# Editing a minibinder against a Bacteroidota protein

The binder covered a target helix, with a largely hydrophobic face, and the neighbouring strands and loops. The target was a putative restriction endonuclease domain-containing protein from Bacteroidota, and the binder had 64 residues in three helices.

Target sequence: MAIPKLKTDKFTYADYLTWNDDKRWEIIDGYIYDMNTSPKRKHQSISGNLSVLFSNFLKVKKCKVYIAPFDVCLCEKNESDEEIENVVQPDISIFCDTSKLNDNGAKGSPDLIIEILSESTYKKDLGVKLILYQKYAVKEYWLVDPNTDSLTVYKLDLFGRYQIEKEYTKNEKVIVGIFPELKININELFEE

Starting binder: GLTLTERIRRFQRIVLNMLRVSDEISEEKGVDYDDLLEEFREVLDDFDDDEDDAYIERVKERYA

Co-folded model of the target and the binder:
């Protein structure tokens, strides 16, 4: 089957790997979400700025940074492709356990995910994705709002629950929780 | 109508309230936290910008 079934059907990573219709899809709890809205110029600029910032910091370190499109399976270690029901393409993902990486993307949770909000995606990013990333213990989750030039940071507490660490705006500095030595001025995310 | 920024902040608050309520119900009634989140997840997929957060109170009443 080269085309996804109706939205009410559940799909797996095994199904995802058979799709060749030139569309991009995410699977969240087995349900498909269309990824065909093209990002706007500012979204691309923020993504590029973040990619450069993390790539420069990570040059001599074991952790790796990736930008969308990059397939990330959120799964248990023992799940087969036929059991995996969560396939996402975060705007930016950072993995410090490189054993999760493979030729197709990653299997296992990133340590940091960054999503850049848009009118078409904010409910997914703030809703089902927040719940999903908490469930799979993504240590830190960043939501970048290009409309207000702001950043909201969620960090897992000791009980595996996200807490808003802080909302950051112009001229403020964020310390990246998974990299305590990395301090970023928020202005750097939004400058062109 | 609400601006995009206002819609984003309102939705963020609603989701955070749902997470807090889920944690409270789980602790007080012994209901599984992940089952409560699954229930909220289903509503969030259909959430309309015009809806209020009275839905949270309906869930609390179910487990009262």
């Amino acid at each position: 089957m080269a085309i996804p079934k109706l939205k009410t059907d559940k799909f797996t990573y095994a199904d995802y790997l058979t799709w060749n219709d030139d569309k991009r899809w995410e699977i969240i709890d087995g349900y498909i979400y269309d990824m065909n809205t093209s990002p706007k110029r500012k979204h691309q600029s923020i993504s590029g700025n973040l990619s450069v910032l993390f790539s420069n910091f990570l040059k001599v370190k074991k952790c790796k940074v990736y930008i969308a499109p990059f397939d990330v399976c959120l799964c248990e270690k023992n799940e087969s492709d036929e059991e995996i029901e969560n396939v996402v393409q975060p705007d930016i993902s950072i993995f410090c356990d490189t054993s999760k990486l493979n030729d197709n993307g990653a299997k296992g949770s990133p340590d940091l995910i960054i999503e850049i909000l848009s009118e078409s995606t904010y409910k997914k990013d703030l809703g089902v994705k927040l719940i999903l990333y908490q469930k799979y213990a993504v240590k830190e989750y960043w939501l970048v709002d290009p409309n207000t030039d702001s950043l909201t940071v969620y960090k897992l507490d000791l009980f595996g629950r996200y807490q808003i660490e802080k909302e950051y705006t112009k001229n403020e500095k964020v310390i990246v929780g998974i990299f305590p030595e990395l301090k970023i001025n928020i202005n750097e995310l939004f400058e062109e | 109508g609400l601006t995009l920024t206002e819609r984003i902040r309102r939705f963020q608050r609603i989701v955070l309230n749902m997470l807090r309520v889920s944690d409270e119900i789980s602790e007080e009634k012994g209901v599984d936290y992940d089952d409560l989140l699954e229930e909220f997840r289903e509503v969030l997929d259909d959430f309309d910008d015009d809806e209020d957060d009275a839905y949270i109170e309906r869930v609390k009443e179910r487990y009262a």

All structures and binding outcomes here were computed, not measured. Each variant was made from, and compared with, the best design so far, called the template.

## 1. Leu19Ala

Binder Leu19, in helix 1, grazed target Leu130, Ile131 and Gln134. Changing it to alanine reduced predicted binding. Ala19 made no steady target contact, so even a lightly touching leucine probably helped cover this hydrophobic patch.

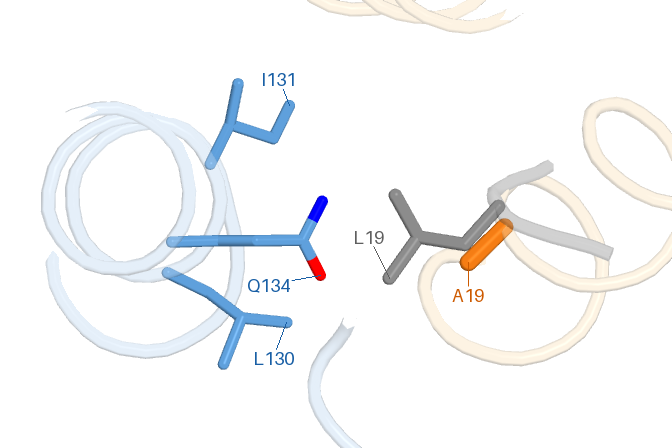
Leu19Ala beside target Leu130, Ile131 and Gln134, with the old side chain gray, the new one orange and target residues blue. Only one of the repeated predictions is pictured each time, with dashes for its possible hydrogen bonds; only those that persist from model to model count as bonds in the text.

## 2. Asp45Ile

In helix 2, binder Asp45 hydrogen-bonded to target Tyr33. With isoleucine there, predicted binding was unchanged. Ile45 only brushed target Tyr33 and Val128, suggesting that the hydrogen bond was dispensable.

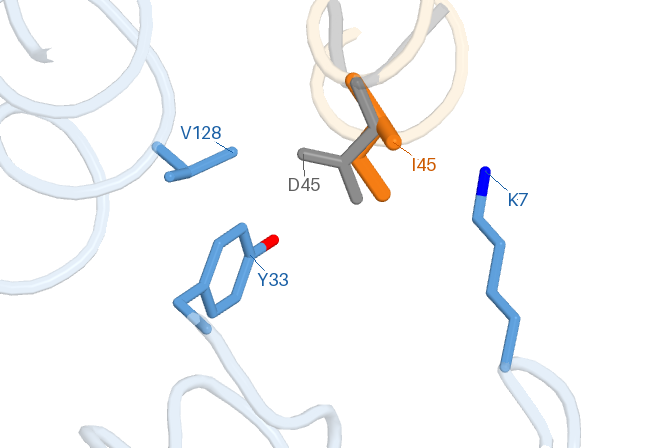
Asp45Ile with target Lys7, Tyr33 and Val128.

## 3. Tyr33Arg

The binder's own Tyr33, in helix 2, hydrogen-bonded to target Gln134 and lay against Arg161. The predicted effect of arginine was neutral. It hydrogen-bonded to the backbone of target Gly160 but brought like charge near Arg161. A new salt bridge from binder Glu27 to Arg161 may have compensated.

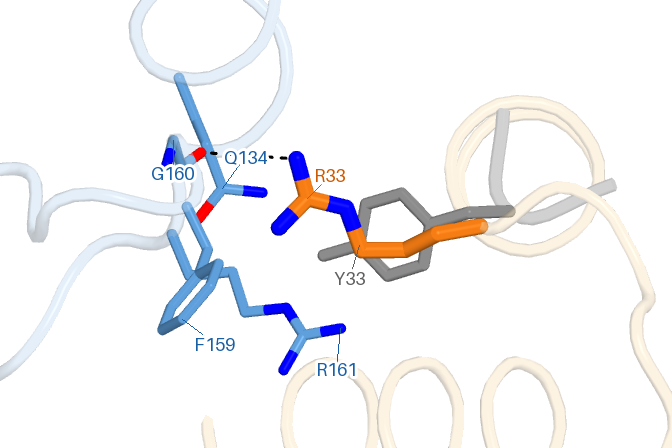
Tyr33Arg with target Gln134, Phe159, Gly160 and Arg161.

## 4. Leu4Ile

Binder Leu4, early in helix 1, rested on target Glu119 and Tyr122. The isoleucine variant was about equal by the score. It kept the same partners, so either hydrophobic shape apparently fitted.

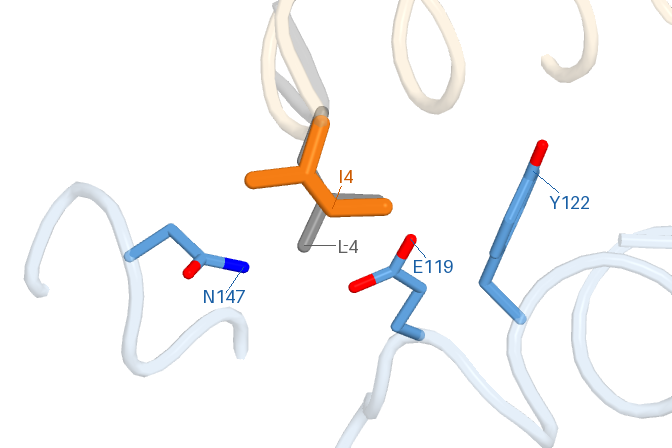
Leu4Ile with target Glu119, Tyr122 and Asn147.

## 5. Ser26Glu

Binder Ser26, in helix 1, had no steady target contact. The glutamate variant was expected to be a stronger binder and became the template. Glu26 formed a salt bridge with target Arg161, probably because it had the reach and charge that serine lacked. Binder Val15 and Leu44 also gained contacts with target Gly127 and Val128, respectively.

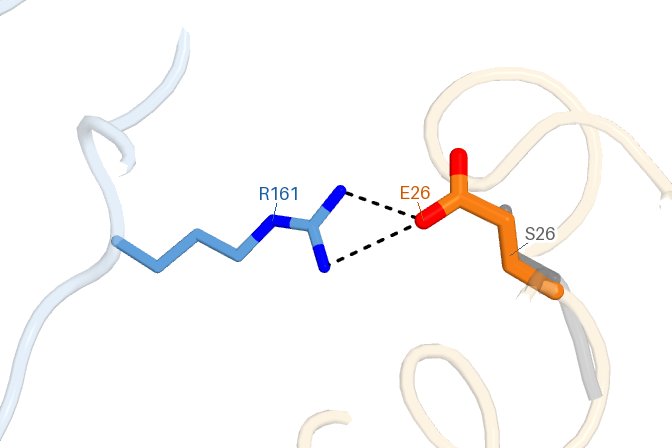
Ser26Glu with target Arg161.

## 6. Phe11Glu

From helix 1, binder Phe11 lay across target Tyr122, Lys123, Leu126 and Gly127. Glutamate was predicted to impair binding. It no longer reached Gly127, and binder Gln12 lost its hydrogen bond to target Tyr154. A charged group was probably a poor substitute for a ring on this largely nonpolar surface.

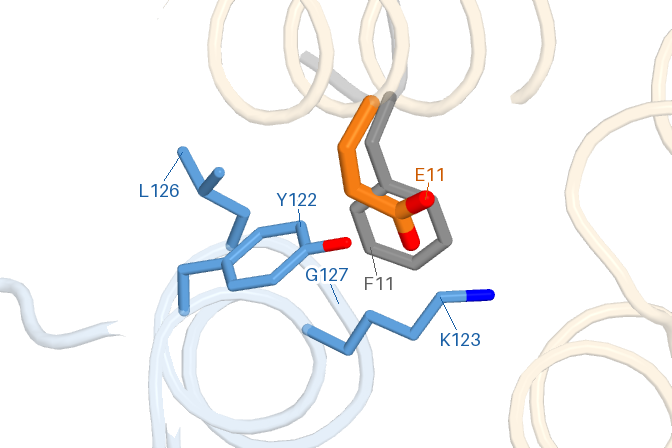
Phe11Glu with target Tyr122, Lys123, Leu126 and Gly127.

## 7. Ser22Ala

Binder Ser22, in helix 1, made no lasting contact with the target. Alanine left predicted binding about where it was. It also stayed clear of the target, and although binder Arg41 lost hydrogen bonds to target Ile28 and Tyr33, that seemed to cost little.

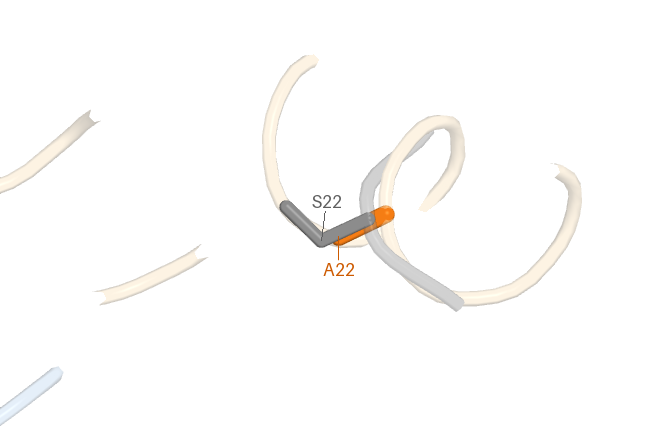
Ser22Ala, with no target residue close enough to draw.

## 8. Arg41Ala/Asp45Ser

Both edits lay in helix 2. Binder Arg41 formed a salt bridge with target Asp29, touched Val128, and hydrogen-bonded to Tyr33 and the Ile28 backbone. Binder Asp45 also hydrogen-bonded to target Tyr33.

The predicted effect was positive, and this variant became the template. Ala41 sat against target Ile131, while Ser45 skimmed Lys7, Tyr33 and Val128. Arginine's polar bonds may not have repaid the cost of confining a long, charged side chain, but this variant alone could not apportion the credit.

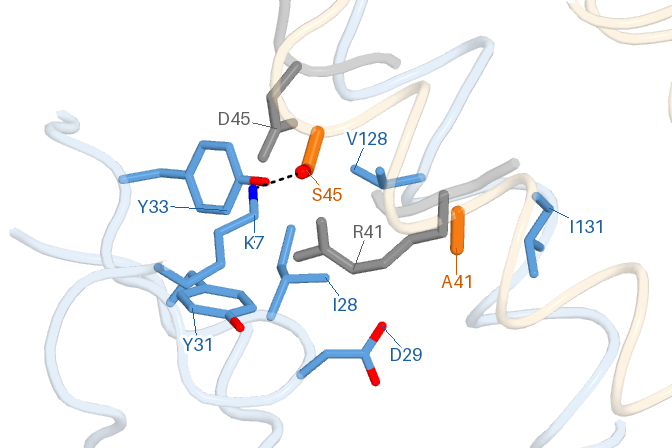
Arg41Ala/Asp45Ser with target Lys7, Ile28, Asp29, Tyr31, Tyr33, Val128 and Ile131.

## 9. Gln12Arg

Binder Gln12, in helix 1, touched target Leu126 and hydrogen-bonded to Tyr154. Arginine proved inferior by the score. It kept the Leu126 contact but traded the hydrogen bond for a salt bridge with target Glu167. The shorter, neutral amide apparently suited this site better.

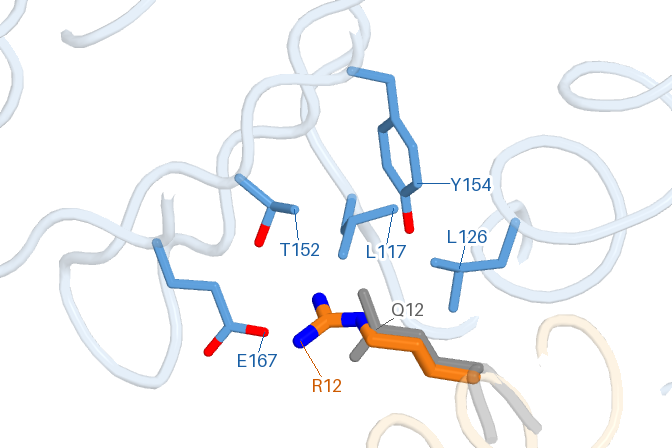
Gln12Arg with target Leu117, Leu126, Thr152, Tyr154 and Glu167.

## 10. Leu44Thr

Binder Leu44, in helix 2, lay over target Gly127. With threonine, predicted binding was greatly reduced. Thr44 only grazed target Lys123, and binder Val15 also lost contact with Gly127. Glycine leaves a shallow hollow on a helix, which leucine probably filled and the short, polar threonine could not.

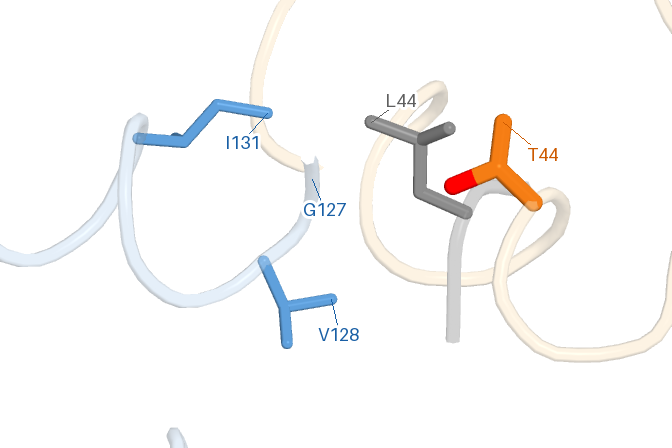
Leu44Thr with target Gly127, Val128 and Ile131.

## 11. Asp52Leu

In helix 3, binder Asp52 had no steady partner on the target. Leucine was predicted to improve binding, and the edit entered the template. Leu52 had no partner either, though binder Leu44 regained target Val128 while Ala41 left Ile131. Direct contacts did not explain the gain; leucine may have steadied the binder's helix.

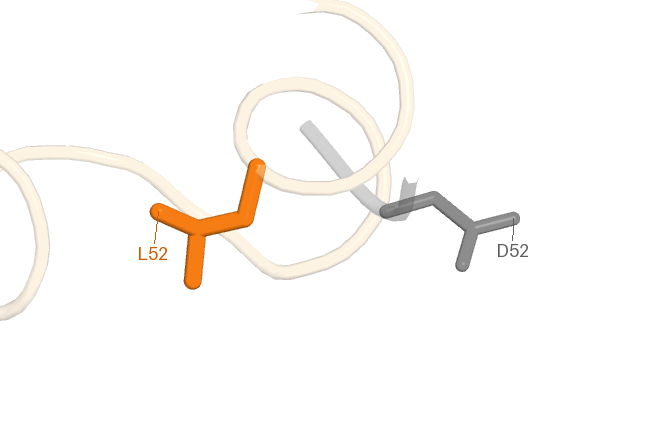
Asp52Leu, with the old binder laid onto the new pose and no target residue close enough to draw.

## 12. Glu26Gln/Asp49Trp

Binder Glu26 formed a salt bridge with target Arg161, and binder Asp49, in helix 3, formed another with Lys123. Editing both gave a variant expected to be a much weaker binder. Gln26 scarcely reached Arg161, Trp49 leaned on target Tyr122, and binder Asp46 lost its salt bridge to target Lys7. Lost charge pairing was the likely cause, though neither edit could be blamed alone.

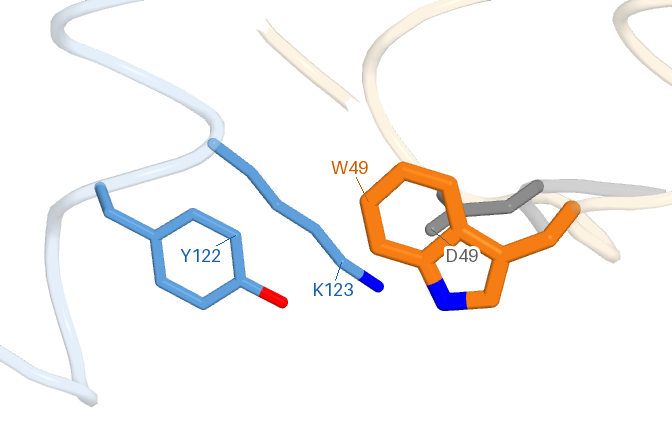
Asp49Trp with target Tyr122 and Lys123.

## 13. Ser45Asp

Binder Ser45 lightly touched target Ile3 and Tyr33. Restoring aspartate made no appreciable difference to predicted binding, so serine stayed. Asp45 hydrogen-bonded to target Tyr33 and paired with Lys7, perhaps gaining no more than it gave up in contact with water. This tolerance suggested that Arg41Ala had driven the gain in variant 8.

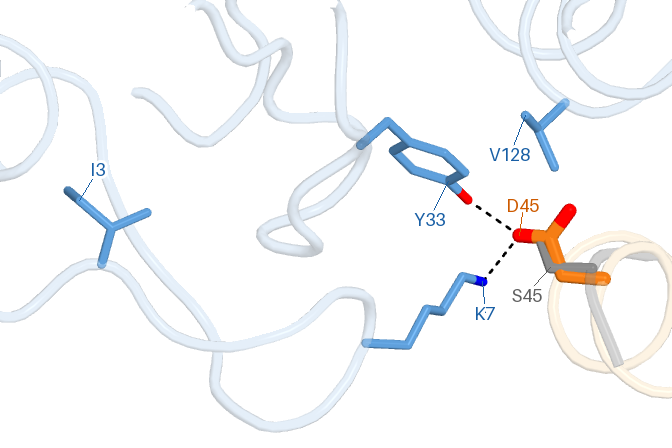
Ser45Asp with target Ile3, Lys7, Tyr33 and Val128.

## 14. Asp32Pro

Binder Asp32, in the loop before helix 2, made no steady target contact. Predicted binding was unchanged by proline. It too stayed off the target, and the loop apparently accommodated its rigid ring.

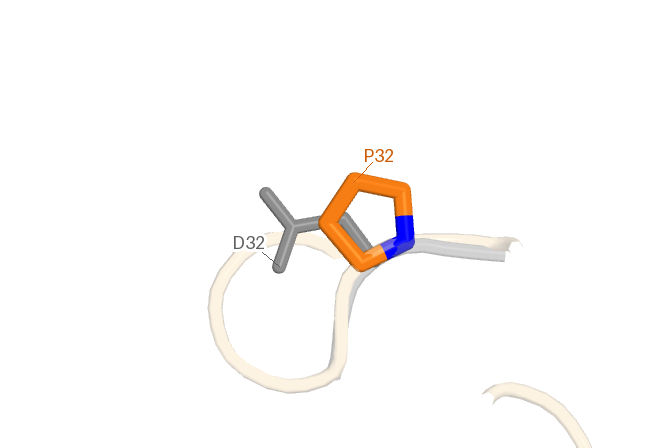
Asp32Pro, with no target residue near enough to draw.

## 15. Tyr33Glu

Binder Tyr33 still hydrogen-bonded to target Gln134 and rested against Arg161. The predicted effect of glutamate was negative. Glu33 formed a salt bridge with Arg161, but binder Val15 and Leu37 lost their contacts with the target helix. Arginine had also cost the Gln134 bond and Leu37's contact without harm, so the loosening at Val15 may have been the difference.

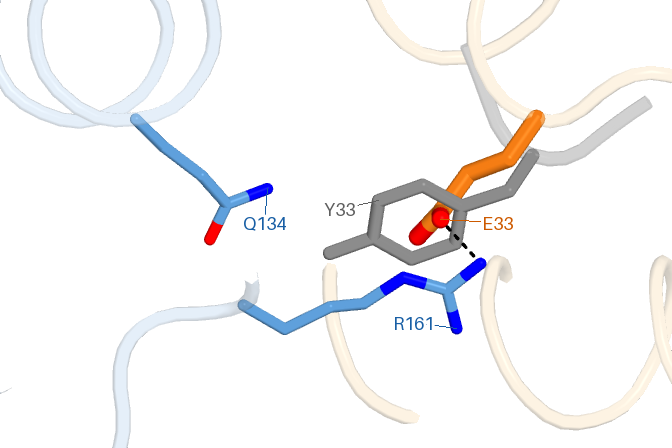
Tyr33Glu with target Gln134 and Arg161.

## The final design

The best design was variant 11, carrying Ser26Glu/Arg41Ala/Asp45Ser/Asp52Leu. It was far superior to the start by the score, and its interface was predicted with confidence.

Final binder: GLTLTERIRRFQRIVLNMLRVSDEIEEEKGVDYDDLLEEFAEVLSDFDDDELDAYIERVKERYA

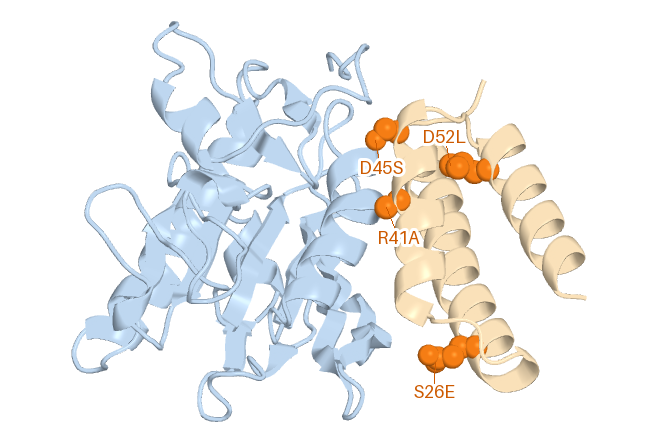
The final complex, with the target pale blue, the binder pale orange and side chains that differ from the start as orange spheres.

## What this target wants

The predictions favored large hydrophobic side chains over the target helix from Tyr122 to Ile131. Binder Phe11, Leu19 and especially Leu44 mattered, while Val15 and Leu37 contributed contacts but went untested.

Around that core, they favored neutral Gln12 facing target Tyr154, acidic Glu26 facing Arg161 and probably acidic Asp49 facing Lys123. Binder position 33 accepted tyrosine or arginine, position 41 appeared to prefer a small residue, and leucine at 52 seemed to help indirectly. Positions 4, 22, 32 and 45 tolerated the edits tried.

The predictions argued against shrinking or charging the hydrophobic core, or removing the acids at 26 and 49 together. They also gave no automatic reward for salt bridges: those made by binder Arg12 and Glu33 came with weaker predicted binding.